Client: The target is a MerR family transcriptional regulator from Actinomycetota.

Its sequence: MTETGRPTAKADPPTAEAGGPTAEAGISIAEAARRTGVSVHTLRYYERAGLVVTTVDRTAGGRRRYHQIDLDWIKICTRLRATGMPIRTIREYAELVTAGRGNEKERLALLESHRAEVLAKLADLQDNLELIDHKIDVYRGRLEAGTADHLWAPTPNN

The starting minibinder: SEEDIADEIFEELVEFEEKGIITEDSIKYLKRKYGVDYDLLEKILKQDFFLSESKREELFKNR

Modelled complex:
Amino acid sequence: MTETGRPTAKADPPTAEAGGPTAEAGISIAEAARRTGVSVHTLRYYERAGLVVTTVDRTAGGRRRYHQIDLDWIKICTRLRATGMPIRTIREYAELVTAGRGNEKERLALLESHRAEVLAKLADLQDNLELIDHKIDVYRGRLEAGTADHLWAPTPNN
Amino acid sequence: SEEDIADEIFEELVEFEEKGIITEDSIKYLKRKYGVDYDLLEKILKQDFFLSESKREELFKNR
Repeated sequence: MTETGRPTAKADPPTAEAGGPTAEAGISIAEAARRTGVSVHTLRYYERAGLVVTTVDRTAGGRRRYHQIDLDWIKICTRLRATGMPIRTIREYAELVTAGRGNEKERLALLESHRAEVLAKLADLQDNLELIDHKIDVYRGRLEAGTADHLWAPTPNN
Repeated sequence: SEEDIADEIFEELVEFEEKGIITEDSIKYLKRKYGVDYDLLEKILKQDFFLSESKREELFKNR
């Protein structure tokens, strides 16, 4: 990944600053958006609103530099969004993580509450499927009996 | 700027999501307020996971 956010000349320079504590210089917000599957606007909002539990580095010019730990967290948020979790709930989850160890039961309760919401949606879809299955059974039965012309139609009886 | 407008639209969508009011009326409001087309709004909703896919399709079906 060292090449992704950092264009290299045709000659590979030695890693002169490899002696620093950081293994990687980070990537731009545009590249982070591509890798995490969200827009740059989402990434700006996430940092501004406290959804990024890690600290996003900045260059001297103020440009954001994302590291793998930032991306790992943002990908978790993206996956949770894909399940239908609202931004408000992700913010609450991030606040618990940022507060540190010891609140894992509260984190679990938040996820269990969202699970219940997902289950309710699943039940609604199952009800819809049962309705369609019933309609299909009616049509199949009438077609087998040769009475499909008795099904609903817009023309009056007479 | 175009980036600032998209950031503001995103923030309004977060507020609308919290209130459960991402609807045709709120999309028309955003279009008028920010002078953007429906394609940009649909892209933001899809890329940033606002609403389910089926609800997004219904919302933009007649555009």

Consultant: All structures and effects here are computed, not measured, and come from scoring predicted interfaces.

Client: What does Phe50Tyr do in the binder's loop?

Consultant: Predicted binding is essentially unchanged. Phe50 only grazes target Arg81, whereas tyrosine rests against Arg81 and Ala82 and hydrogen-bonds to the Thr78 backbone. These added contacts bring no clear benefit, so the starting design remains the parent sequence.

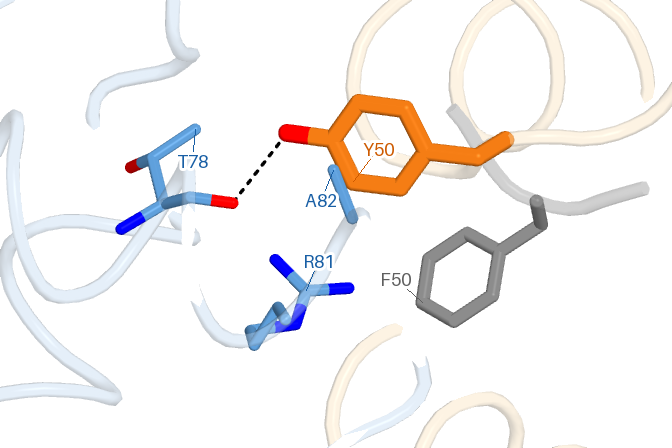
Phe50Tyr, with the old binder overlaid on the new pose: old side chain gray, new one orange, and target Thr78, Arg81 and Ala82 blue. Each close-up shows one of several predicted models, with close polar atoms joined by dashes; some don't hold up in repeat predictions, and the text doesn't count them.

Client: And Asp7Leu, in helix 1?

Consultant: Predicted binding is sharply reduced. Asp7 hydrogen-bonds to target His41 and forms a salt bridge with Arg44. Leucine can do neither, which may be why this variant has no reliable placement.

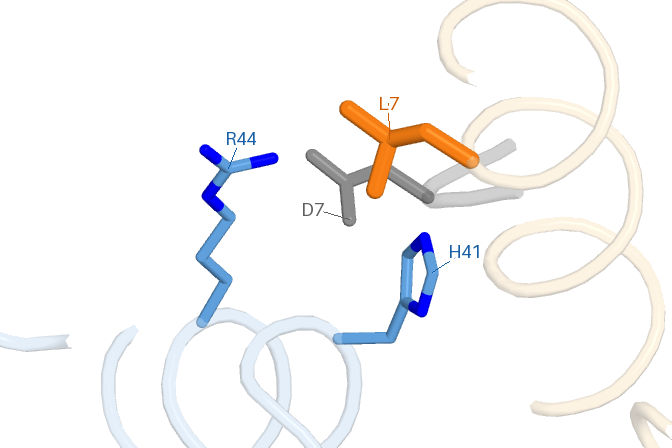
Asp7Leu beside target His41 and Arg44.

Client: What about Val14Ile, further along that helix?

Consultant: It is computed to be strongly unfavorable. Val14 sits against target Tyr45 and Ile87. Isoleucine adds just a methylene group, yet the binding mode becomes uncertain, leaving no dependable contacts to explain the drop.

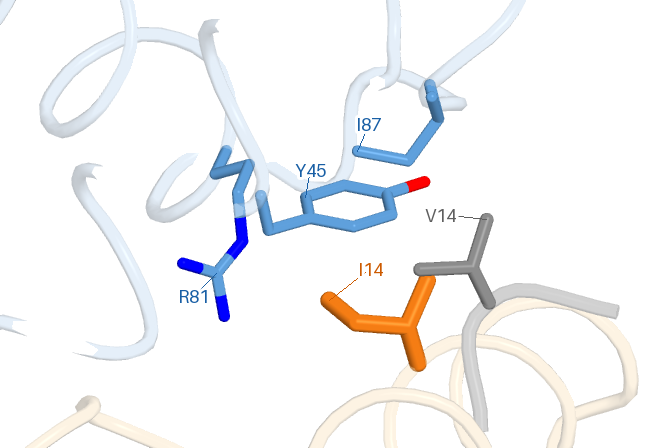
Val14Ile with target Tyr45, Arg81 and Ile87.

Client: How does the loop mutation Gln47Glu fare?

Consultant: Predicted binding is improved, and this becomes the parent sequence. Gln47 lies against target Ser39, while glutamate only brushes Gly37 and Ser39, so local contacts don't explain the gain. The negative charge may suit this arginine-rich site. Elsewhere, binder Glu18 takes over from Glu17 at target Pro86 and the Ile87 backbone, though that also happens with Phe50Tyr, without benefit.

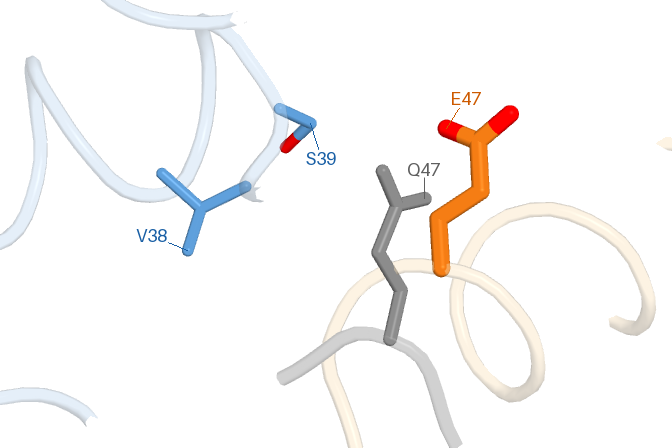
Gln47Glu near target Val38 and Ser39.

Client: Suppose Val14Ile, Glu18Asp and Phe50Tyr come together?

Consultant: That variant is inferior by the score. Ile14 keeps valine's contacts with target Tyr45 and Ile87, and Asp18 keeps glutamate's with Pro86 and Ile87. Tyr50 lacks the contact with target Thr78 that Phe50 now makes, but no single mutation can be blamed.

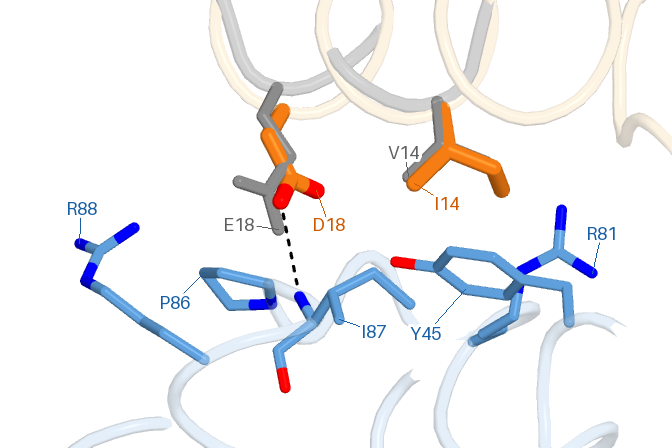
Glu18Asp and Val14Ile among target Tyr45, Arg81, Pro86, Ile87 and Arg88.

Client: What happens with Phe50Leu?

Consultant: Predicted binding is greatly reduced, with no trustworthy arrangement of the complex. In the parent sequence, Phe50 covers target Thr78, Arg81 and Ala82. Since tyrosine is tolerated in the starting design, this patch may prefer a broad aromatic ring to a smaller, branched side chain.

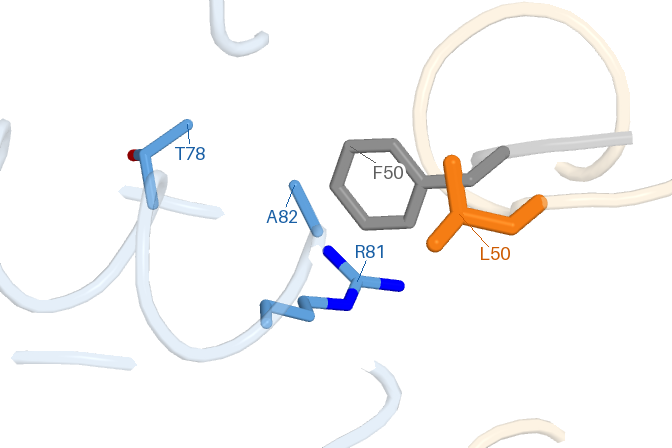
Phe50Leu with target Thr78, Arg81 and Ala82.

Client: And Glu11Phe, in helix 1?

Consultant: It is computed to be unfavorable, so the parent sequence stands. Glu11 touches target Tyr45, and phenylalanine reaches both Tyr45 and Arg48. Binder Glu8 gains a salt bridge to Arg48, while binder Phe50 leaves target Thr78. This mixed exchange doesn't clearly account for the decline.

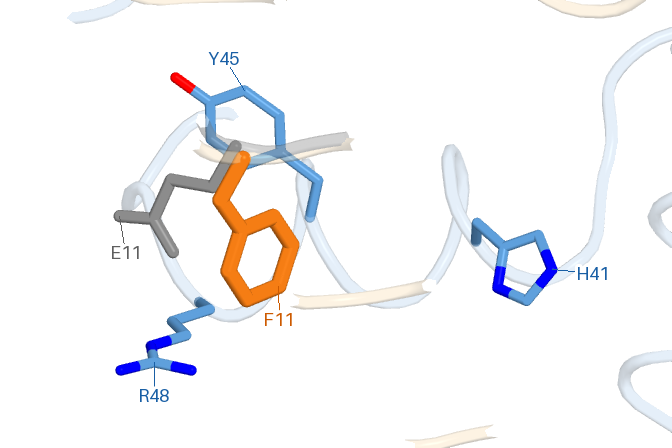
Glu11Phe beside target His41, Tyr45 and Arg48.

Client: What if Glu11Phe and Val14Ile are combined with Ile44Leu, in helix 3?

Consultant: Predicted binding is improved, and all three enter the parent sequence. Phe11 spans target Arg44, Tyr45 and Arg48, Ile14 keeps Tyr45 but not Ile87, and Leu44 meets target His41, where Ile44 had no lasting contact. Binder Glu8 pairs with Arg48 and Glu15 hydrogen-bonds to Tyr45, although binder Ala6, Phe10 and Phe50 lose some packing. Glu11Phe and Val14Ile are each unfavorable alone, so the mutations may fit cooperatively, but no variant isolates Ile44Leu.

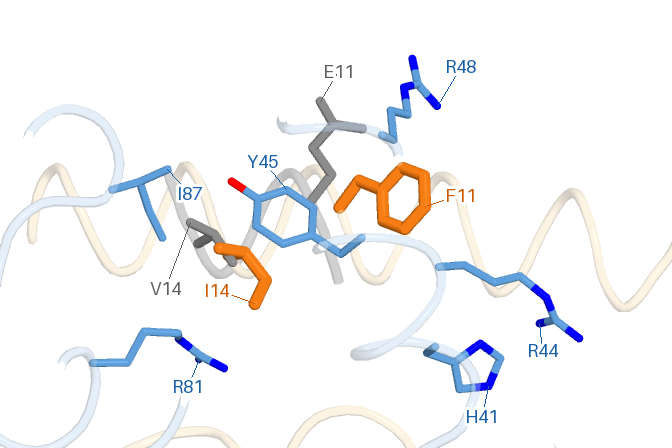
Glu11Phe and Val14Ile with target His41, Arg44, Tyr45, Arg48, Arg81 and Ile87.

Client: Back in the loop, what does Asp48Phe do?

Consultant: The variant is far inferior by the score. Asp48 touches target Val38 and hydrogen-bonds to the Ser39 backbone and the Ser39 and Thr42 side chains. Phenylalanine keeps the main-chain bond to target Arg81 and leans on Thr42 and Arg81, but that packing apparently cannot replace the carboxylate's polar network.

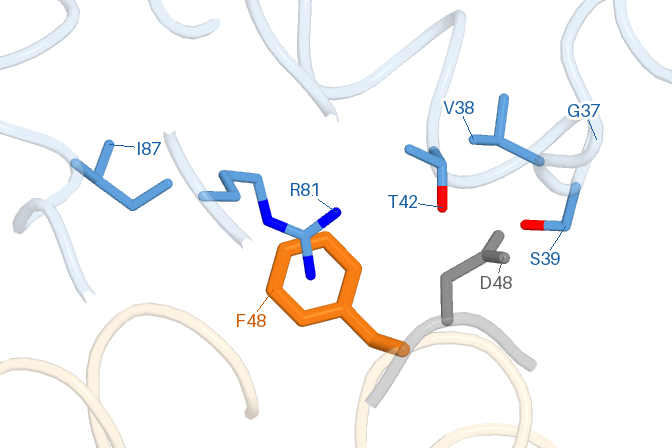
Asp48Phe amid target Gly37, Val38, Ser39, Thr42, Arg81 and Ile87.

Client: How about Glu3Lys, Glu17Ser and Glu47Arg together?

Consultant: Predicted binding is steeply reduced, and the binder's position becomes uncertain. In helix 1, Glu3 and Glu17 form salt bridges with target Arg44 and Arg81 respectively, while the loop's Glu47 touches target Ser39. Removing acids and adding positive charge plausibly works against those arginines, though the individual effects cannot be separated.

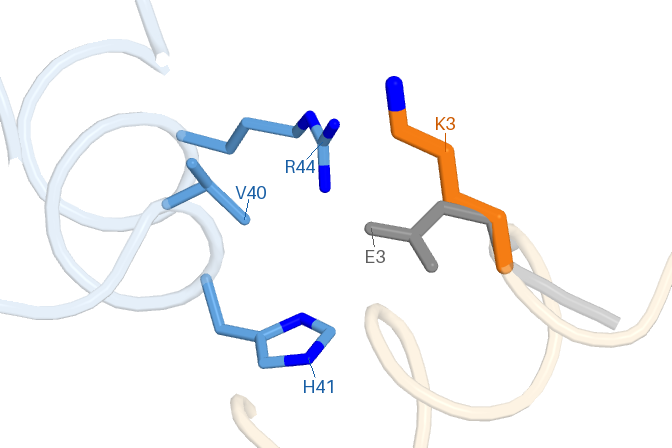
Glu3Lys, with the variant overlaid on the earlier design's pose, near target Val40, His41 and Arg44.

Client: And Asp7Gln with Glu18Arg and Leu44His?

Consultant: The combination is computed to be highly unfavorable, with no convincing complex. It alters Asp7's link to target His41 and Arg44, Glu18's hold on the target Ile87 backbone, and Leu44's packing against His41. Lost charge complementarity is again a possible cause.

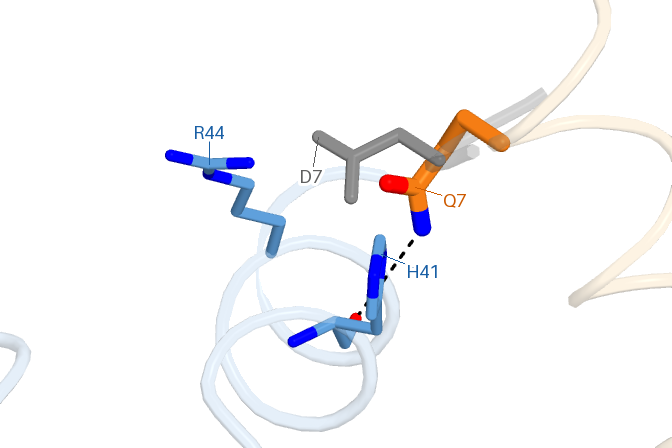
Asp7Gln next to target His41 and Arg44.

Client: What does Arg32Glu do in helix 2?

Consultant: It leaves predicted binding about the same and is not carried forward. Neither residue makes a persistent contact with the target, suggesting that extra negative charge does little away from the interface.

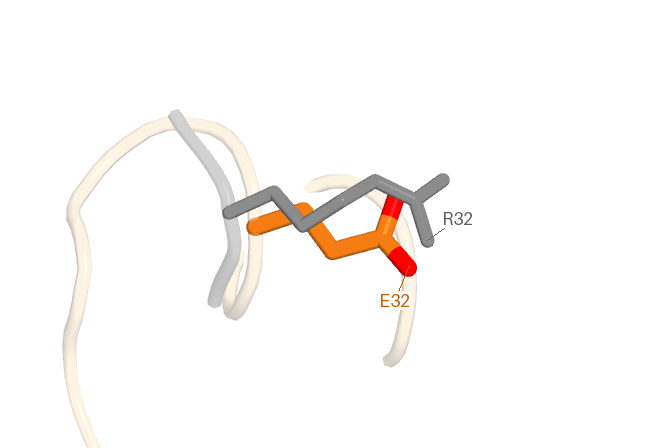
Arg32Glu, with no target residue close enough to draw.

Client: What about Glu18Asp alone, in helix 1?

Consultant: This variant is superior by the score and becomes the parent sequence. Like glutamate, aspartate nestles against target Pro86 and Ile87 and hydrogen-bonds to the Ile87 backbone. No new contact explains the gain, but a shorter side chain may hold that geometry with less flexibility to lose. Its earlier appearance in an inferior combination shows how a group's result can mislead about one member.

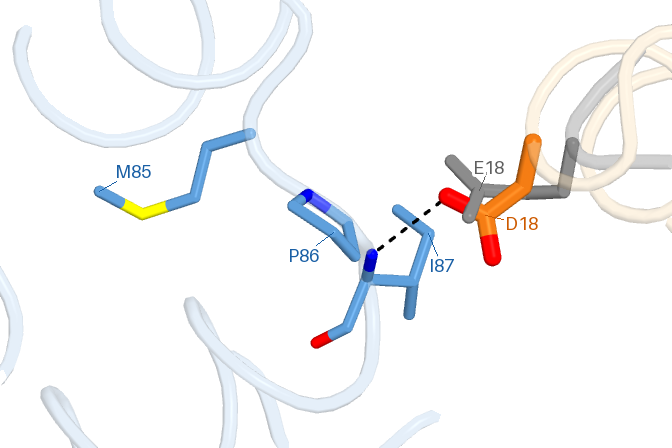
Glu18Asp beside target Met85, Pro86 and Ile87.

Client: How do the reversions Phe11Glu and Ile14Val fare with Glu47Asn?

Consultant: Predicted binding is much reduced. Glu11 forms a salt bridge with target Arg48 and keeps Tyr45, but lacks the ring's contact with Arg44. Val14 regains target Ile87, while Asn47 leaves target Ser39 and merely skims Gly37. Binder Glu8 and Glu15 also lose their bonds to Arg48 and Tyr45, so the cost may be spread across the interface.

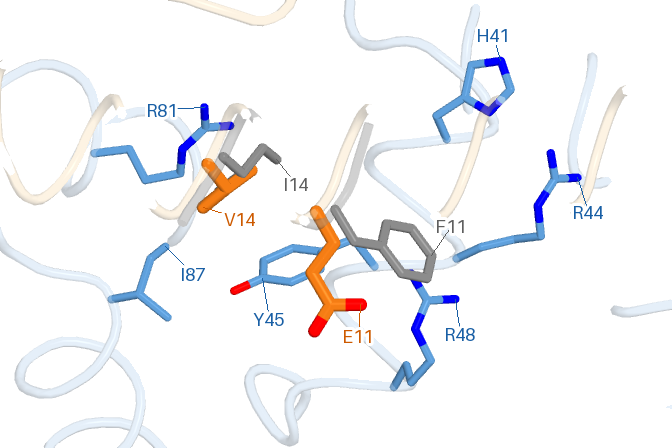
Phe11Glu and Ile14Val with target His41, Arg44, Tyr45, Arg48, Arg81 and Ile87.

Client: And Lys46Arg in helix 3, with Asp48Asn and Phe50Gly?

Consultant: By the score, that is far inferior. Binder position 46 has no stable contact either way. Of aspartate's network, Asn48 retains only hydrogen bonding to target Ser39, and Gly50 gives up the ring's packing against target Arg81 and Ala82. Those loop losses are the likely causes, in unknown proportion.

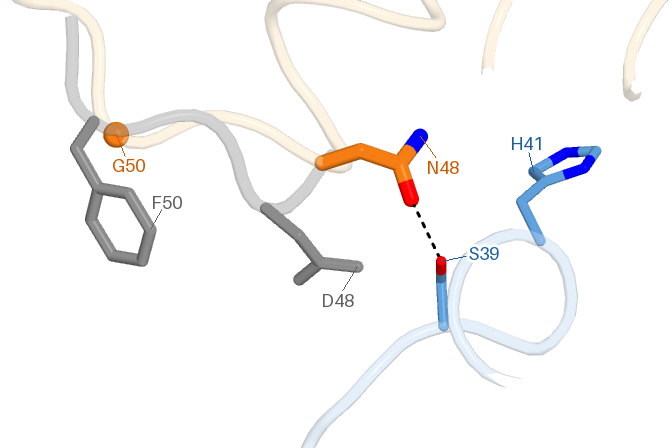
Asp48Asn and Phe50Gly, with the old binder overlaid on the new pose, near target Ser39 and His41.

Client: What is the effect of Ala6Tyr, in helix 1?

Consultant: It is computed to be unfavorable. Despite its size, tyrosine only grazes target His41, as alanine does. Meanwhile binder Leu44 loses His41 and binder Glu47 loses target Ser39, suggesting that the bulk disturbs neighboring contacts.

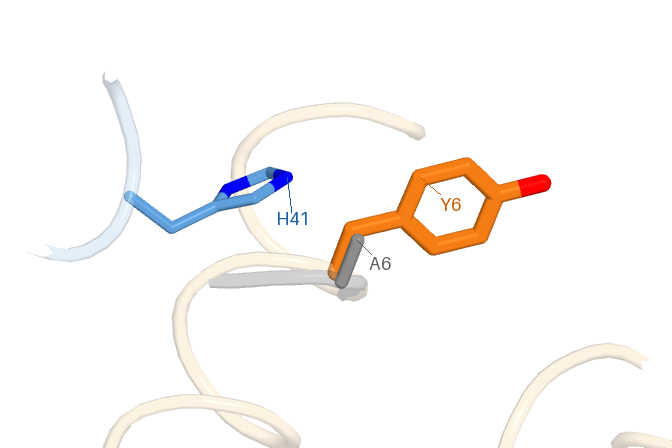
Ala6Tyr near target His41.

Client: And Asp18Trp?

Consultant: Predicted binding is heavily reduced. Tryptophan still touches target Pro86 and Ile87 and extends to Arg88, but the hydrogen bond to the Ile87 backbone disappears. Both aspartate and glutamate make that bond, so an acceptor seems to matter more here than added surface.

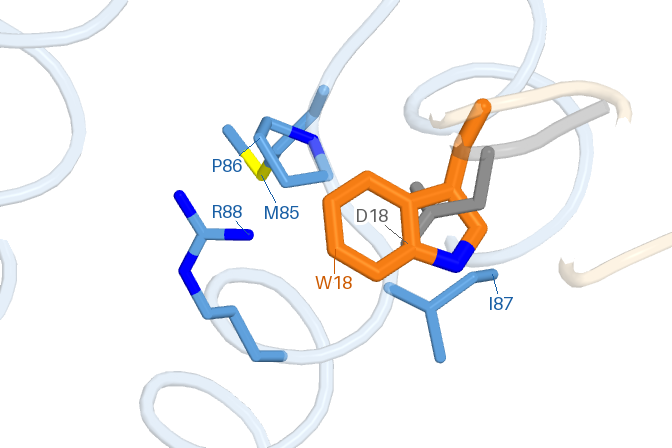
Asp18Trp with target Met85, Pro86, Ile87 and Arg88.

Client: Which design is best overall?

Consultant: The one carrying Glu11Phe, Val14Ile, Glu18Asp, Ile44Leu and Gln47Glu. Its predicted binding is greatly improved over the start, and its interface is modelled with confidence.

Its sequence: SEEDIADEIFFELIEFEDKGIITEDSIKYLKRKYGVDYDLLEKLLKEDFFLSESKREELFKNR

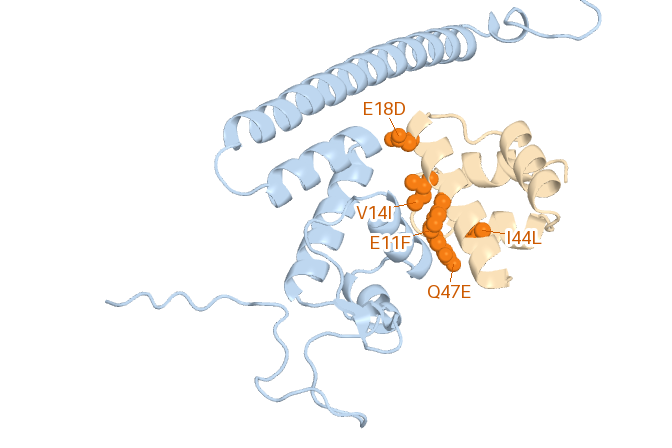
The whole final complex, with the target pale blue, the binder pale orange and side chains that differ from the start as orange spheres.

Client: So what does this target want from a binder?

Consultant: The predictions favor acidic residues around a hydrophobic center. On binder helix 1, Glu3 and Asp7 pair with target Arg44, Glu8 with Arg48, and Glu17 with Arg81. Short carboxylates suit the hydrogen-bonding sites: binder Asp18 at the target's Ile87 backbone, and binder Asp48 at its Ser39 and Thr42. Glutamate is preferred to glutamine at binder position 47.

For packing, binder Phe10 lies against target His41 and Thr42. Binder Phe11, Ile14 and Leu44 are favored as a set, covering the target helix from His41 to Arg48, and an aromatic ring at binder position 50 suits target Arg81 and Ala82.

The predictions argue against hydrophobic replacements for the binder's aspartates at 7, 18 and 48, a large ring at 6, or losing the ring at 50. Swapping interface acids for basic residues also looks unfavorable, although that evidence comes only from combined mutations.